# A nanobody against a bacterial DUF4062 domain

The surface covered by this nanobody lay on a bacterial DUF4062 domain-containing protein. It ran along a helix bearing acidic, aromatic and aliphatic side chains, and extended onto a neighbouring strand and a further helical segment.

The target sequence was: MSIKKKYQVFISSTYSDLIDERAAATQCLLDNNCIPVGMEQFPASDMSQMDYIKRMLDDCDYYILILGGRYGSLDRDGVGFTEKEYDYAISKGIPVMSFVFDKPENLPAKNCESTDEMRGKFTEFRKKFAQINW

The starting nanobody was: QVQLQESGGGLEQPGGSLRLSCATSGVDLSRYILGWYRQAPGKQRELVATFSSSGYIDYADFVEGRFTISRDNAKNTVYLQMNGLRPEDTAVYYCHAVDSGRPGSPPKFYWGQGTQVTVSS

This is the structural model for those sequences.
């Protein structure tokens, strides 16, 4: 009897503004016999958030980015965790699928960054996806 | 065209140091993630360190604080300072680049020719 391999898929996004989107992506993956992985499974431990992300991504077959209107929480070096996850996935050669909200200016203010600094970081990160057709 | 040229490899004793350099051309340092992989004989190529366009730096666990990646954007050059060398660091070290502005398809890696690092046992 052979055991079919299930693909592991990392879901990367800001969390509080995209709860429904993350849940929909998770359910879609489960319905297609994939194993969704993300920060929802990060244990409280001595392990850093980036150490956890790297360990999970090293075992993932695919990476999904959902980009709404927020850049997200910064690590100590001033770079956001979502961008670090993306950069790491790219550097490992993991196939990336991106779901980028088309008109972030139409989002409610609560789902957007509130400072000029953070809006600038969001805008620069979003530029990486400006010519994506899907 | 993306071109990557490594230099600085050589023979060293355990505990010694080497500085690897990677000259880049055709690489937009504001978009590309640059870094180093290594491949020991009979083993798969493995990530050593990366330096992203956002300034994020990542190291493999086996580095254990011994290596430092840096870049000089004016010279289009990436460096790997290797201290505390061990015999298990013996490998061909490859500079690599990947365009982080091209999601949605498998990322394309660009590789240099490699530079040999040998640490005597």
């Amino acid at each position: 009897m052979s055991i079919k391999k299930k693909y592991q898929v990392f879901i990367s996004s800001t969390y509080s503004d995209l709860i429904d989107e993350r849940a929909a992506a998770t359910q879609c993956l489960l319905d297609n016999n994939c194993i969704p992985v993300g920060m929802e499974q990060f244990p409280a431990s001595d392990m850093s958030q980036m150490d956890y992300i790297k360990r999970m991504l090293d075992d993932c077959d695919y990476y999904i980015l959902i980009l709404g209107g927020r850049y997200g929480s910064l690590d100590r070096d001033g770079v956001g965790f979502t961008e670090k996850e993306y950069d790491y996935a790219i550097s490992k050669g993991i196939p990336v699928m991106s779901f980028v909200f088309d008109k972030p200016e139409n989002l409610p203010a609560k789902n957007c960054e509130s400072t000029d600094e953070m809006r600038g970081k969001f805008t620069e990160f979003r530029k990486k996806f400006a010519q994506i057709n899907w | 065209q993306v071109q990557l040229q490594e230099s600085g490899g050589g023979l060293e004793q355990p505990g010694g140091s080497l500085r690897l350099s990677c000259a880049t051309s055709g690489v937009d340092l504001s978009r590309y993630i640059l870094g180093w992989y290594r491949q020991a004989p009979g083993k798969q190529r493995e990530l050593v360190a990366t330096f992203s366009s956002s300034g994020y730096i990542d190291y493999a666990d086996f580095v254990e604080g011994r290596f430092t990646i840096s870049r000089d954007n004016a010279k289009n050059t990436v460096y790997l300072q290797m201290n505390g060398l061990r015999p298990e660091d013996t490998a061909v070290y490859y500079c690599h680049a990947v365009d982080s502005g091209r999601p949605g398809s498998p990322p394309k890696f660009y590789w240099g020719q490699g530079t040999q690092v040998t640490v005597s046992s």

All structures and binding outcomes were computer predictions, not measurements. Residues were numbered sequentially along each chain, not by an antibody scheme. Every substitution was in the binder, and each candidate was built on the running best and compared with it.

## The three CDR loops

The first candidate changed Ile33 to Leu, Ser53 to Thr and Phe109 to Arg, and predicted affinity increased. The pose shifted. In CDR1, Leu33 kept isoleucine's packing against target Asp87 and Ile90. In CDR2, Thr53 turned a faint contact with target Lys128 into packing and a hydrogen bond. In CDR3, Arg109 traded phenylalanine's contacts with target Ser91, Lys92 and Gly93 for packing on Ile90 and a hydrogen bond to its backbone. The credit could not be divided, and all three were carried forward.

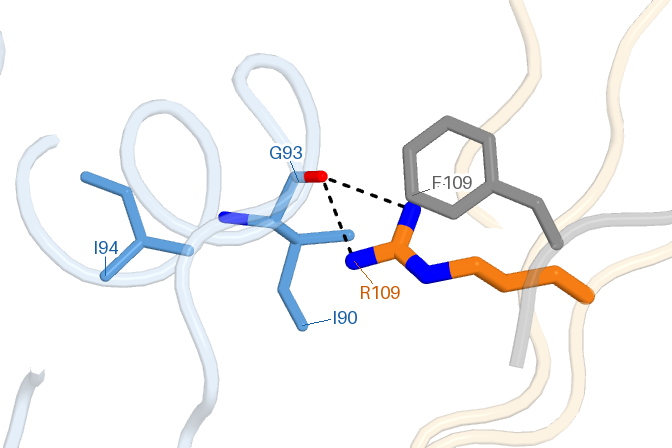
Phe109 to Arg near target Ile90, Gly93 and Ile94, with the old binder laid onto the new pose, the old side chain gray, the new one orange and the target blue. Only one of the repeated predictions is pictured each time, with dashes for its possible hydrogen bonds; the description keeps to bonds found in a majority of the models.

Next came Asp99 to Gly and Ser100 to Tyr in CDR3, which increased predicted affinity. Position 99 had contributed little contact. Ser100 had hydrogen-bonded to target Tyr86 and touched Lys128 and Phe129, whereas tyrosine packed against all three, reached Ile90 and Phe125, and hydrogen-bonded to Asp87. A ring with a polar tip plausibly suited this largely hydrophobic patch with its acidic rim. This pair joined the running best.

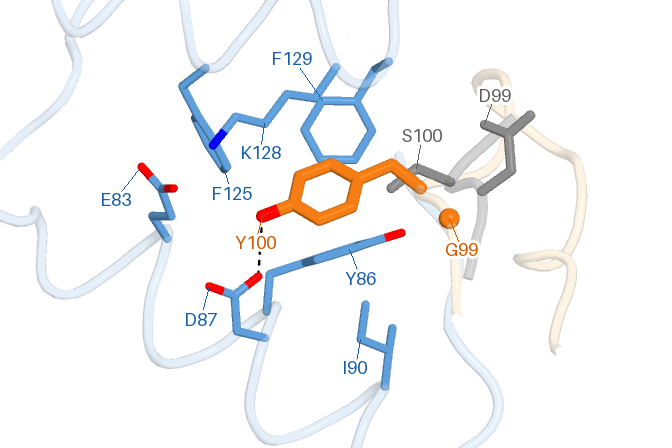
Ser100 to Tyr and Asp99 to Gly, with target Tyr86, Asp87, Ile90, Phe125, Lys128 and Phe129.

With Ser54 to Lys, Tyr56 to Trp and Arg102 to Tyr, predicted affinity decreased. Binder Ser54 had hydrogen-bonded to both Glu83 and Lys128 on the target. Lysine formed a salt bridge with the former but brought like charge near the latter, a possible cost. Trp56 and Tyr102 both broadened their packing, yet the candidate was dropped.

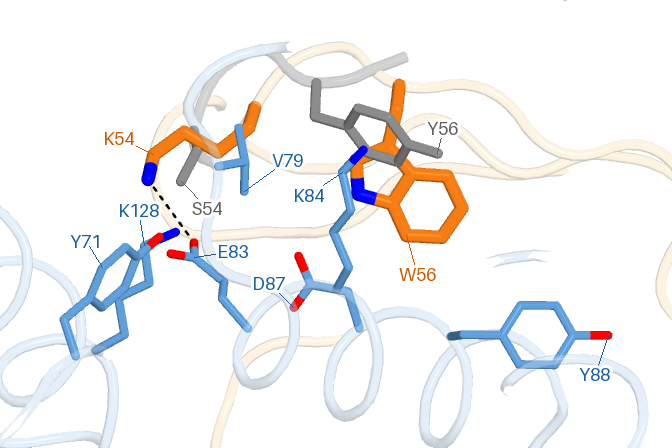
Ser54 to Lys and Tyr56 to Trp, with target Glu83, Lys84, Asp87, Tyr88 and Lys128.

## Binder position 100 and the surrounding loops

Changing Tyr100 to Ser and Gly104 to Asp decreased predicted affinity sharply. No reliable pose emerged, so new contacts could not be read. The substitutions removed the aromatic ring and replaced a flexible glycine that had bonded, backbone to backbone, with target Ser98. Either might have mattered.

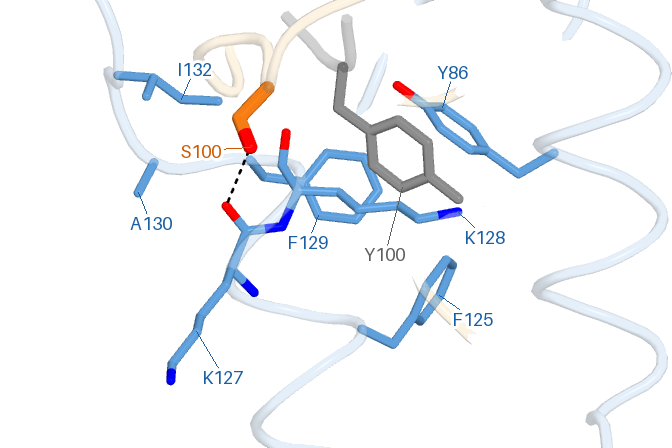
Tyr100 to Ser, with target Tyr86, Phe125, Lys128 and Phe129.

Thr53 to Ser with Tyr100 to Asp produced a large decrease in predicted affinity. Ser53 lost the hydrogen bond to target Lys128, and Asp100 only grazed that lysine. A short, charged side chain seemed a poor substitute for a ring among hydrophobic neighbours.

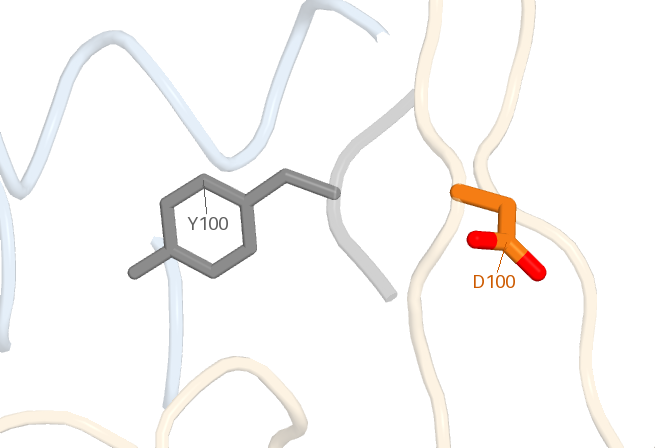
Tyr100 to Asp, with the old binder laid onto the new pose and no target residue close enough to draw.

For Leu33 to Pro with Arg102 to Asn, predicted affinity decreased steeply. The complex could not be modelled with confidence. Arg102 had hardly met the target, while Leu33 had rested on its Asp87, Ile90 and Ser91. Proline, with shorter reach and a constrained backbone, was therefore the likelier cause.

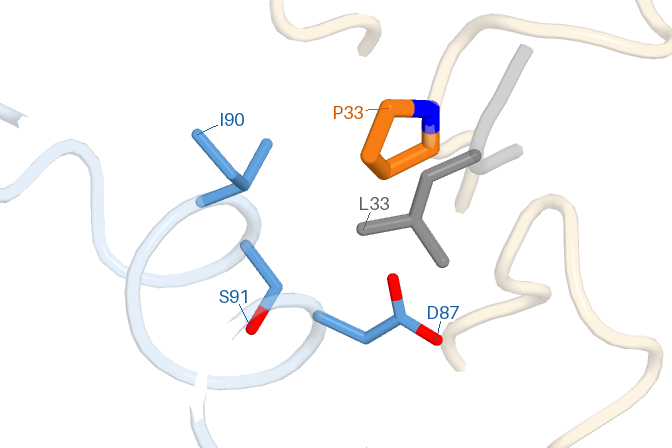
Leu33 to Pro, with target Asp87, Ile90 and Ser91.

Tyr100 to Asp was then paired with Arg102 to Lys, and predicted affinity decreased greatly. Asp100 held no stable contact, and Lys102 stayed as peripheral as the arginine. Two large decreases sharing Asp100 pointed toward the lost tyrosine, and the running best stayed unchanged.

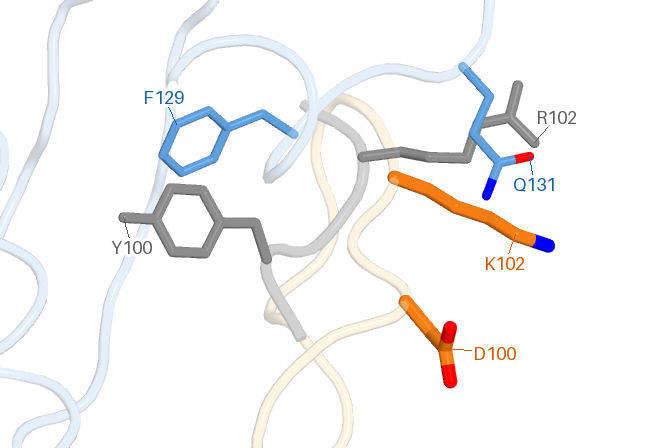
Tyr100 to Asp and Arg102 to Lys near target Phe129 and Gln131, with the old binder laid onto the new pose.

## CDR2 and the flanks of CDR3

The candidate carrying Tyr56 to Asn and Pro107 to Tyr showed a large decrease in predicted affinity. Tyr56 had lain against target Lys84, and Pro107 against target Val96. Shrinking one might have cost packing and enlarging the other might have caused crowding, but the pose was too uncertain to tell.

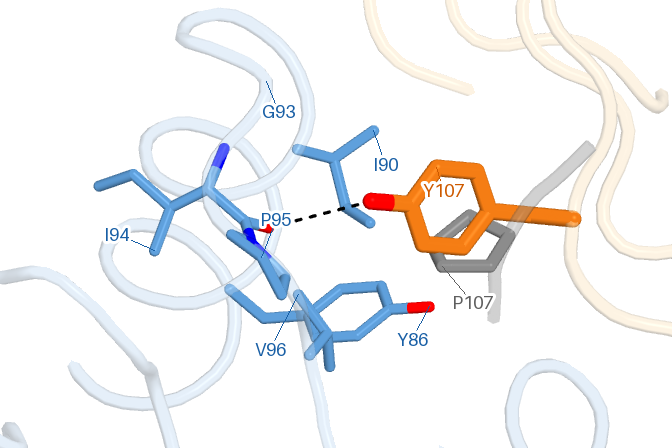
Pro107 to Tyr, with target Tyr86, Ile90 and Val96.

Predicted affinity decreased sharply with Ser52 to Asp, Asp58 to Glu and Arg109 to Phe. Again there was no dependable pose. Asp52 might have repelled nearby target Asp87, Glu58 lengthened the salt-bridge partner of target Lys54, and phenylalanine could not supply arginine's side-chain hydrogen bonding.

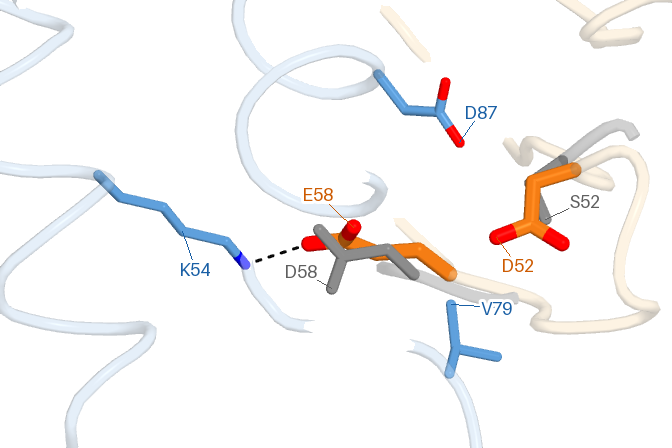
Asp58 to Glu and Ser52 to Asp, with target Lys54, Val79 and Asp87.

Ser54 to Asn and Tyr100 to Gln together decreased predicted affinity by a wide margin. The binder's placement became uncertain. Both new amides could form hydrogen bonds, but glutamine lacked the flat face that tyrosine had presented to the target's aromatic residues.

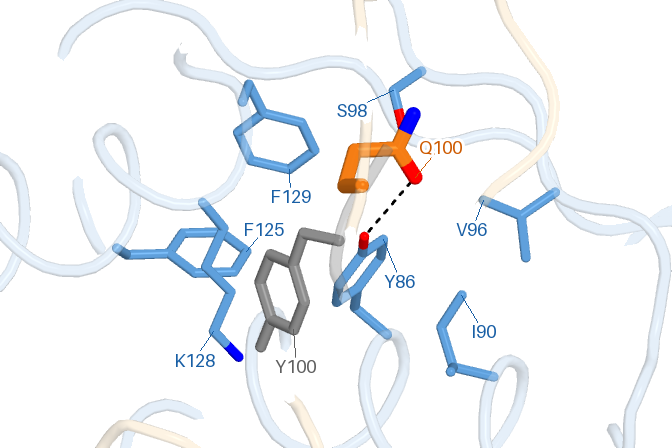
Tyr100 to Gln, with target Tyr86, Ile90, Phe125 and Phe129.

When Tyr100 went to Lys, Gly104 to Ala and Pro107 to Ile, predicted affinity decreased. In a shifted pose, Lys100 only brushed target Tyr86, Lys128 and Phe129, and Ala104 lost the backbone bond to target Ser98. Ile107 preserved the packing on target Val96, so the other two substitutions looked more responsible.

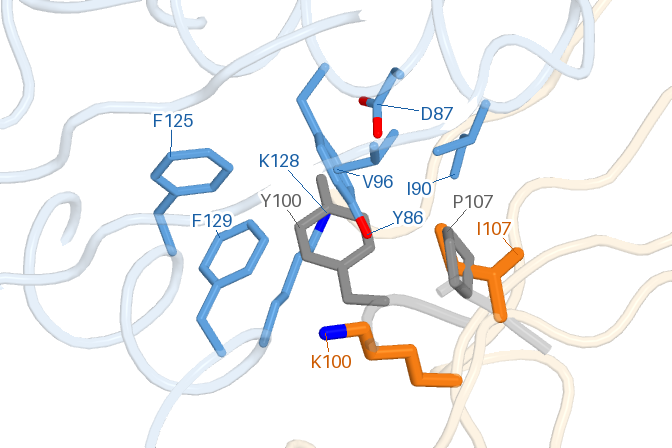
Tyr100 to Lys and Pro107 to Ile, with target Tyr86, Val96, Lys128 and Phe129.

A large decrease in predicted affinity followed Asp58 to Glu with Pro107 to Arg. The local contacts did not explain it: Glu58 kept the salt bridge to target Lys54, and Arg107 added packing on target Ile90 and a hydrogen bond to Tyr86. Elsewhere, however, binder Thr53 and Ser54 lost their bonds to target Lys128, and binder Tyr100 left target Phe125. The longer side chains may have disturbed the wider fit, and neither was kept.

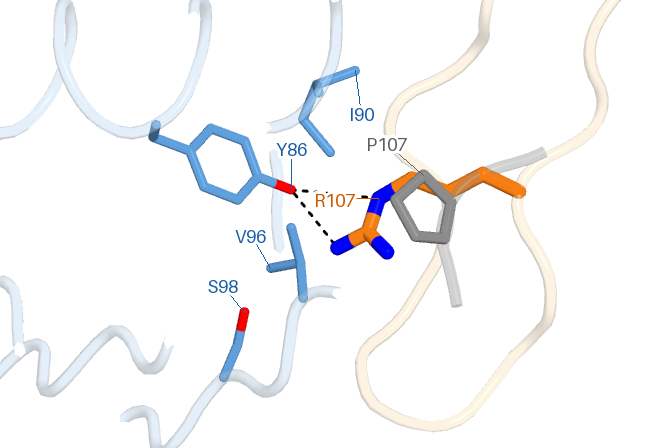
Pro107 to Arg, with target Tyr86, Ile90, Val96 and Ser98.

With Ile57 to Thr and Pro107 to Asn, predicted affinity increased. Position 57 made no lasting contact before or after. Asn107 exchanged packing on target Val96 for a hydrogen bond to target Tyr86, which also gained a bond from the backbone of binder Gly101. A compact amide may have reached Tyr86 without the disruption seen alongside arginine, though Thr57 could have helped indirectly. This became the running best.

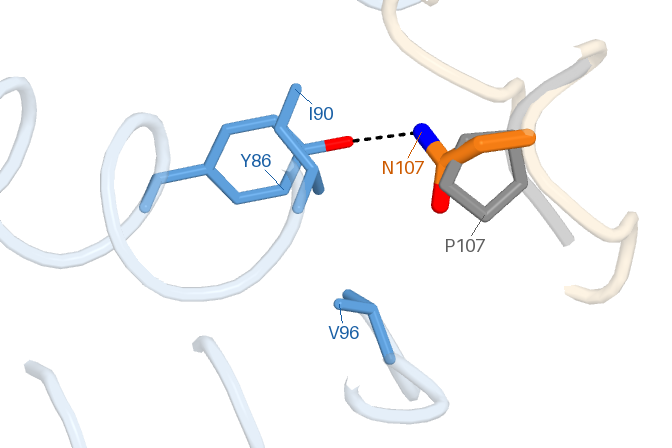
Pro107 to Asn, with target Tyr86, Ile90 and Val96.

## CDR1 and CDR2 along the target helix

Combining Thr53 to Ser, Ser54 to Ile and Arg102 to Met decreased predicted affinity. Ser53 still hydrogen-bonded to target Lys128 but no longer packed against it. Ile54, lacking a hydroxyl, gave up the bonds to target Glu83 and Lys128 for contact with Val79, probably a poor trade. Met102 remained marginal, and binder Tyr100 slipped off target Phe125 and Phe129.

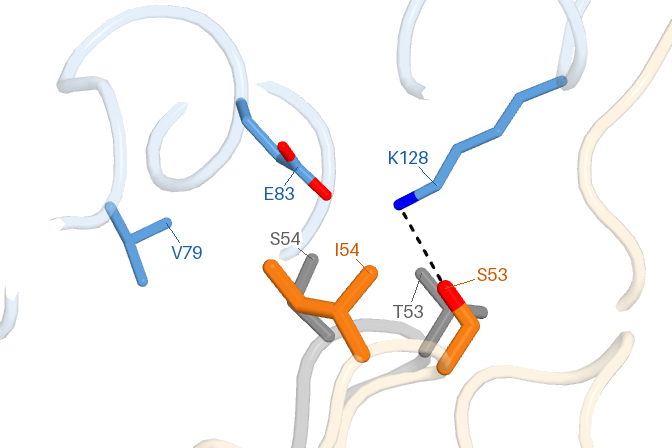
Ser54 to Ile and Thr53 to Ser, with target Val79, Glu83 and Lys128.

Leu33 to Ser with Thr53 to Ser brought a steep decrease in predicted affinity. Ser33 scarcely reached target Asp87 and Ile90, where leucine had packed, and Ser53 kept only its hydrogen bond. Binder Ser54 and Tyr56 also lost hydrogen bonds, suggesting that the missing bulk had helped seat CDR2.

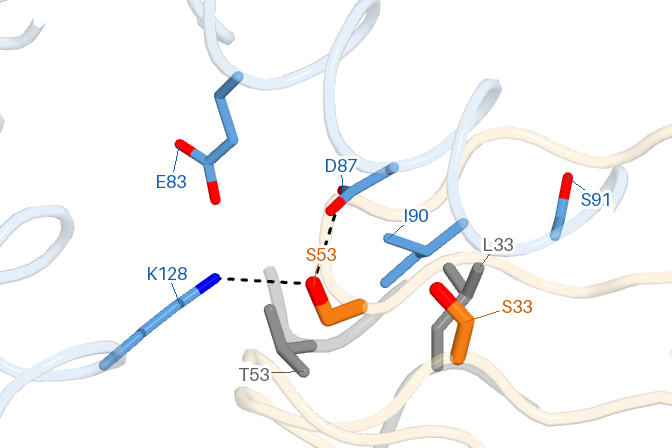
Leu33 to Ser and Thr53 to Ser, with target Asp87, Ile90, Ser91 and Lys128.

On changing Leu33 to Val and Gly101 to Ser, predicted affinity decreased greatly. No trustworthy pose was found. Valine might have been too short to pack as leucine had, or serine might have hindered the backbone bond from binder position 101 to target Tyr86. The running best stood.

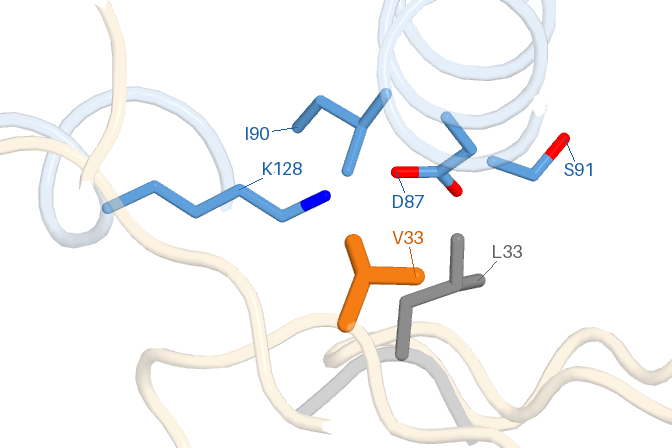
Leu33 to Val, with target Asp87, Ile90, Ser91 and Lys128.

## The whole interface

The best design overall carried Leu33, Thr53, Thr57, Gly99, Tyr100, Asn107 and Arg109. Its predicted affinity was far higher than at the start, and its interface was modelled with confidence.

Its sequence was: QVQLQESGGGLEQPGGSLRLSCATSGVDLSRYLLGWYRQAPGKQRELVATFSTSGYTDYADFVEGRFTISRDNAKNTVYLQMNGLRPEDTAVYYCHAVGYGRPGSPNKRYWGQGTQVTVSS

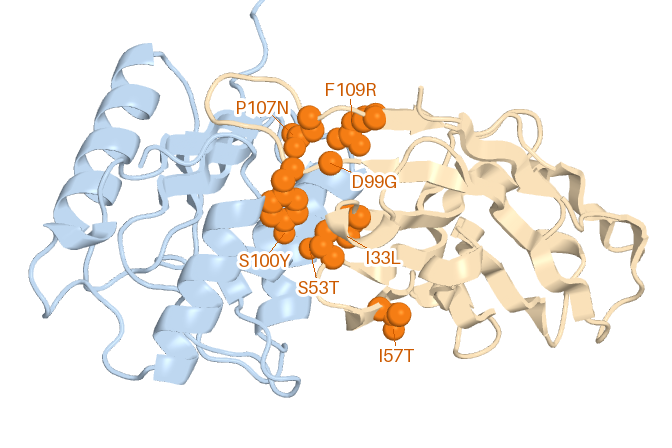
The final complex, with the target pale blue, the binder pale orange and side chains that differ from the start as orange spheres.

The predictions favored tyrosine at binder position 100, lying among target Tyr86, Ile90, Phe125 and Phe129 while hydrogen-bonding to Asp87. Against the target helix they favored leucine at binder position 33 and tyrosine at 56. Small hydroxyl side chains suited the target's charged pair, with binder Thr53 meeting Lys128 and binder Ser54 bridging Glu83 and Lys128. Around these, binder Asp58 paired with target Lys54, Asn107 bonded to target Tyr86, and Arg109 and framework Tyr37 bonded to the target's backbone.

The predictions disfavored small or charged replacements at binder position 100, as well as glutamine there, along with shorter side chains at 33, larger ones at 54, bulky ones at 107 and loss of the glycines at 101 and 104. Because substitutions always came in groups, these preferences remained inferences, best supported where several candidates agreed, as at positions 100 and 33.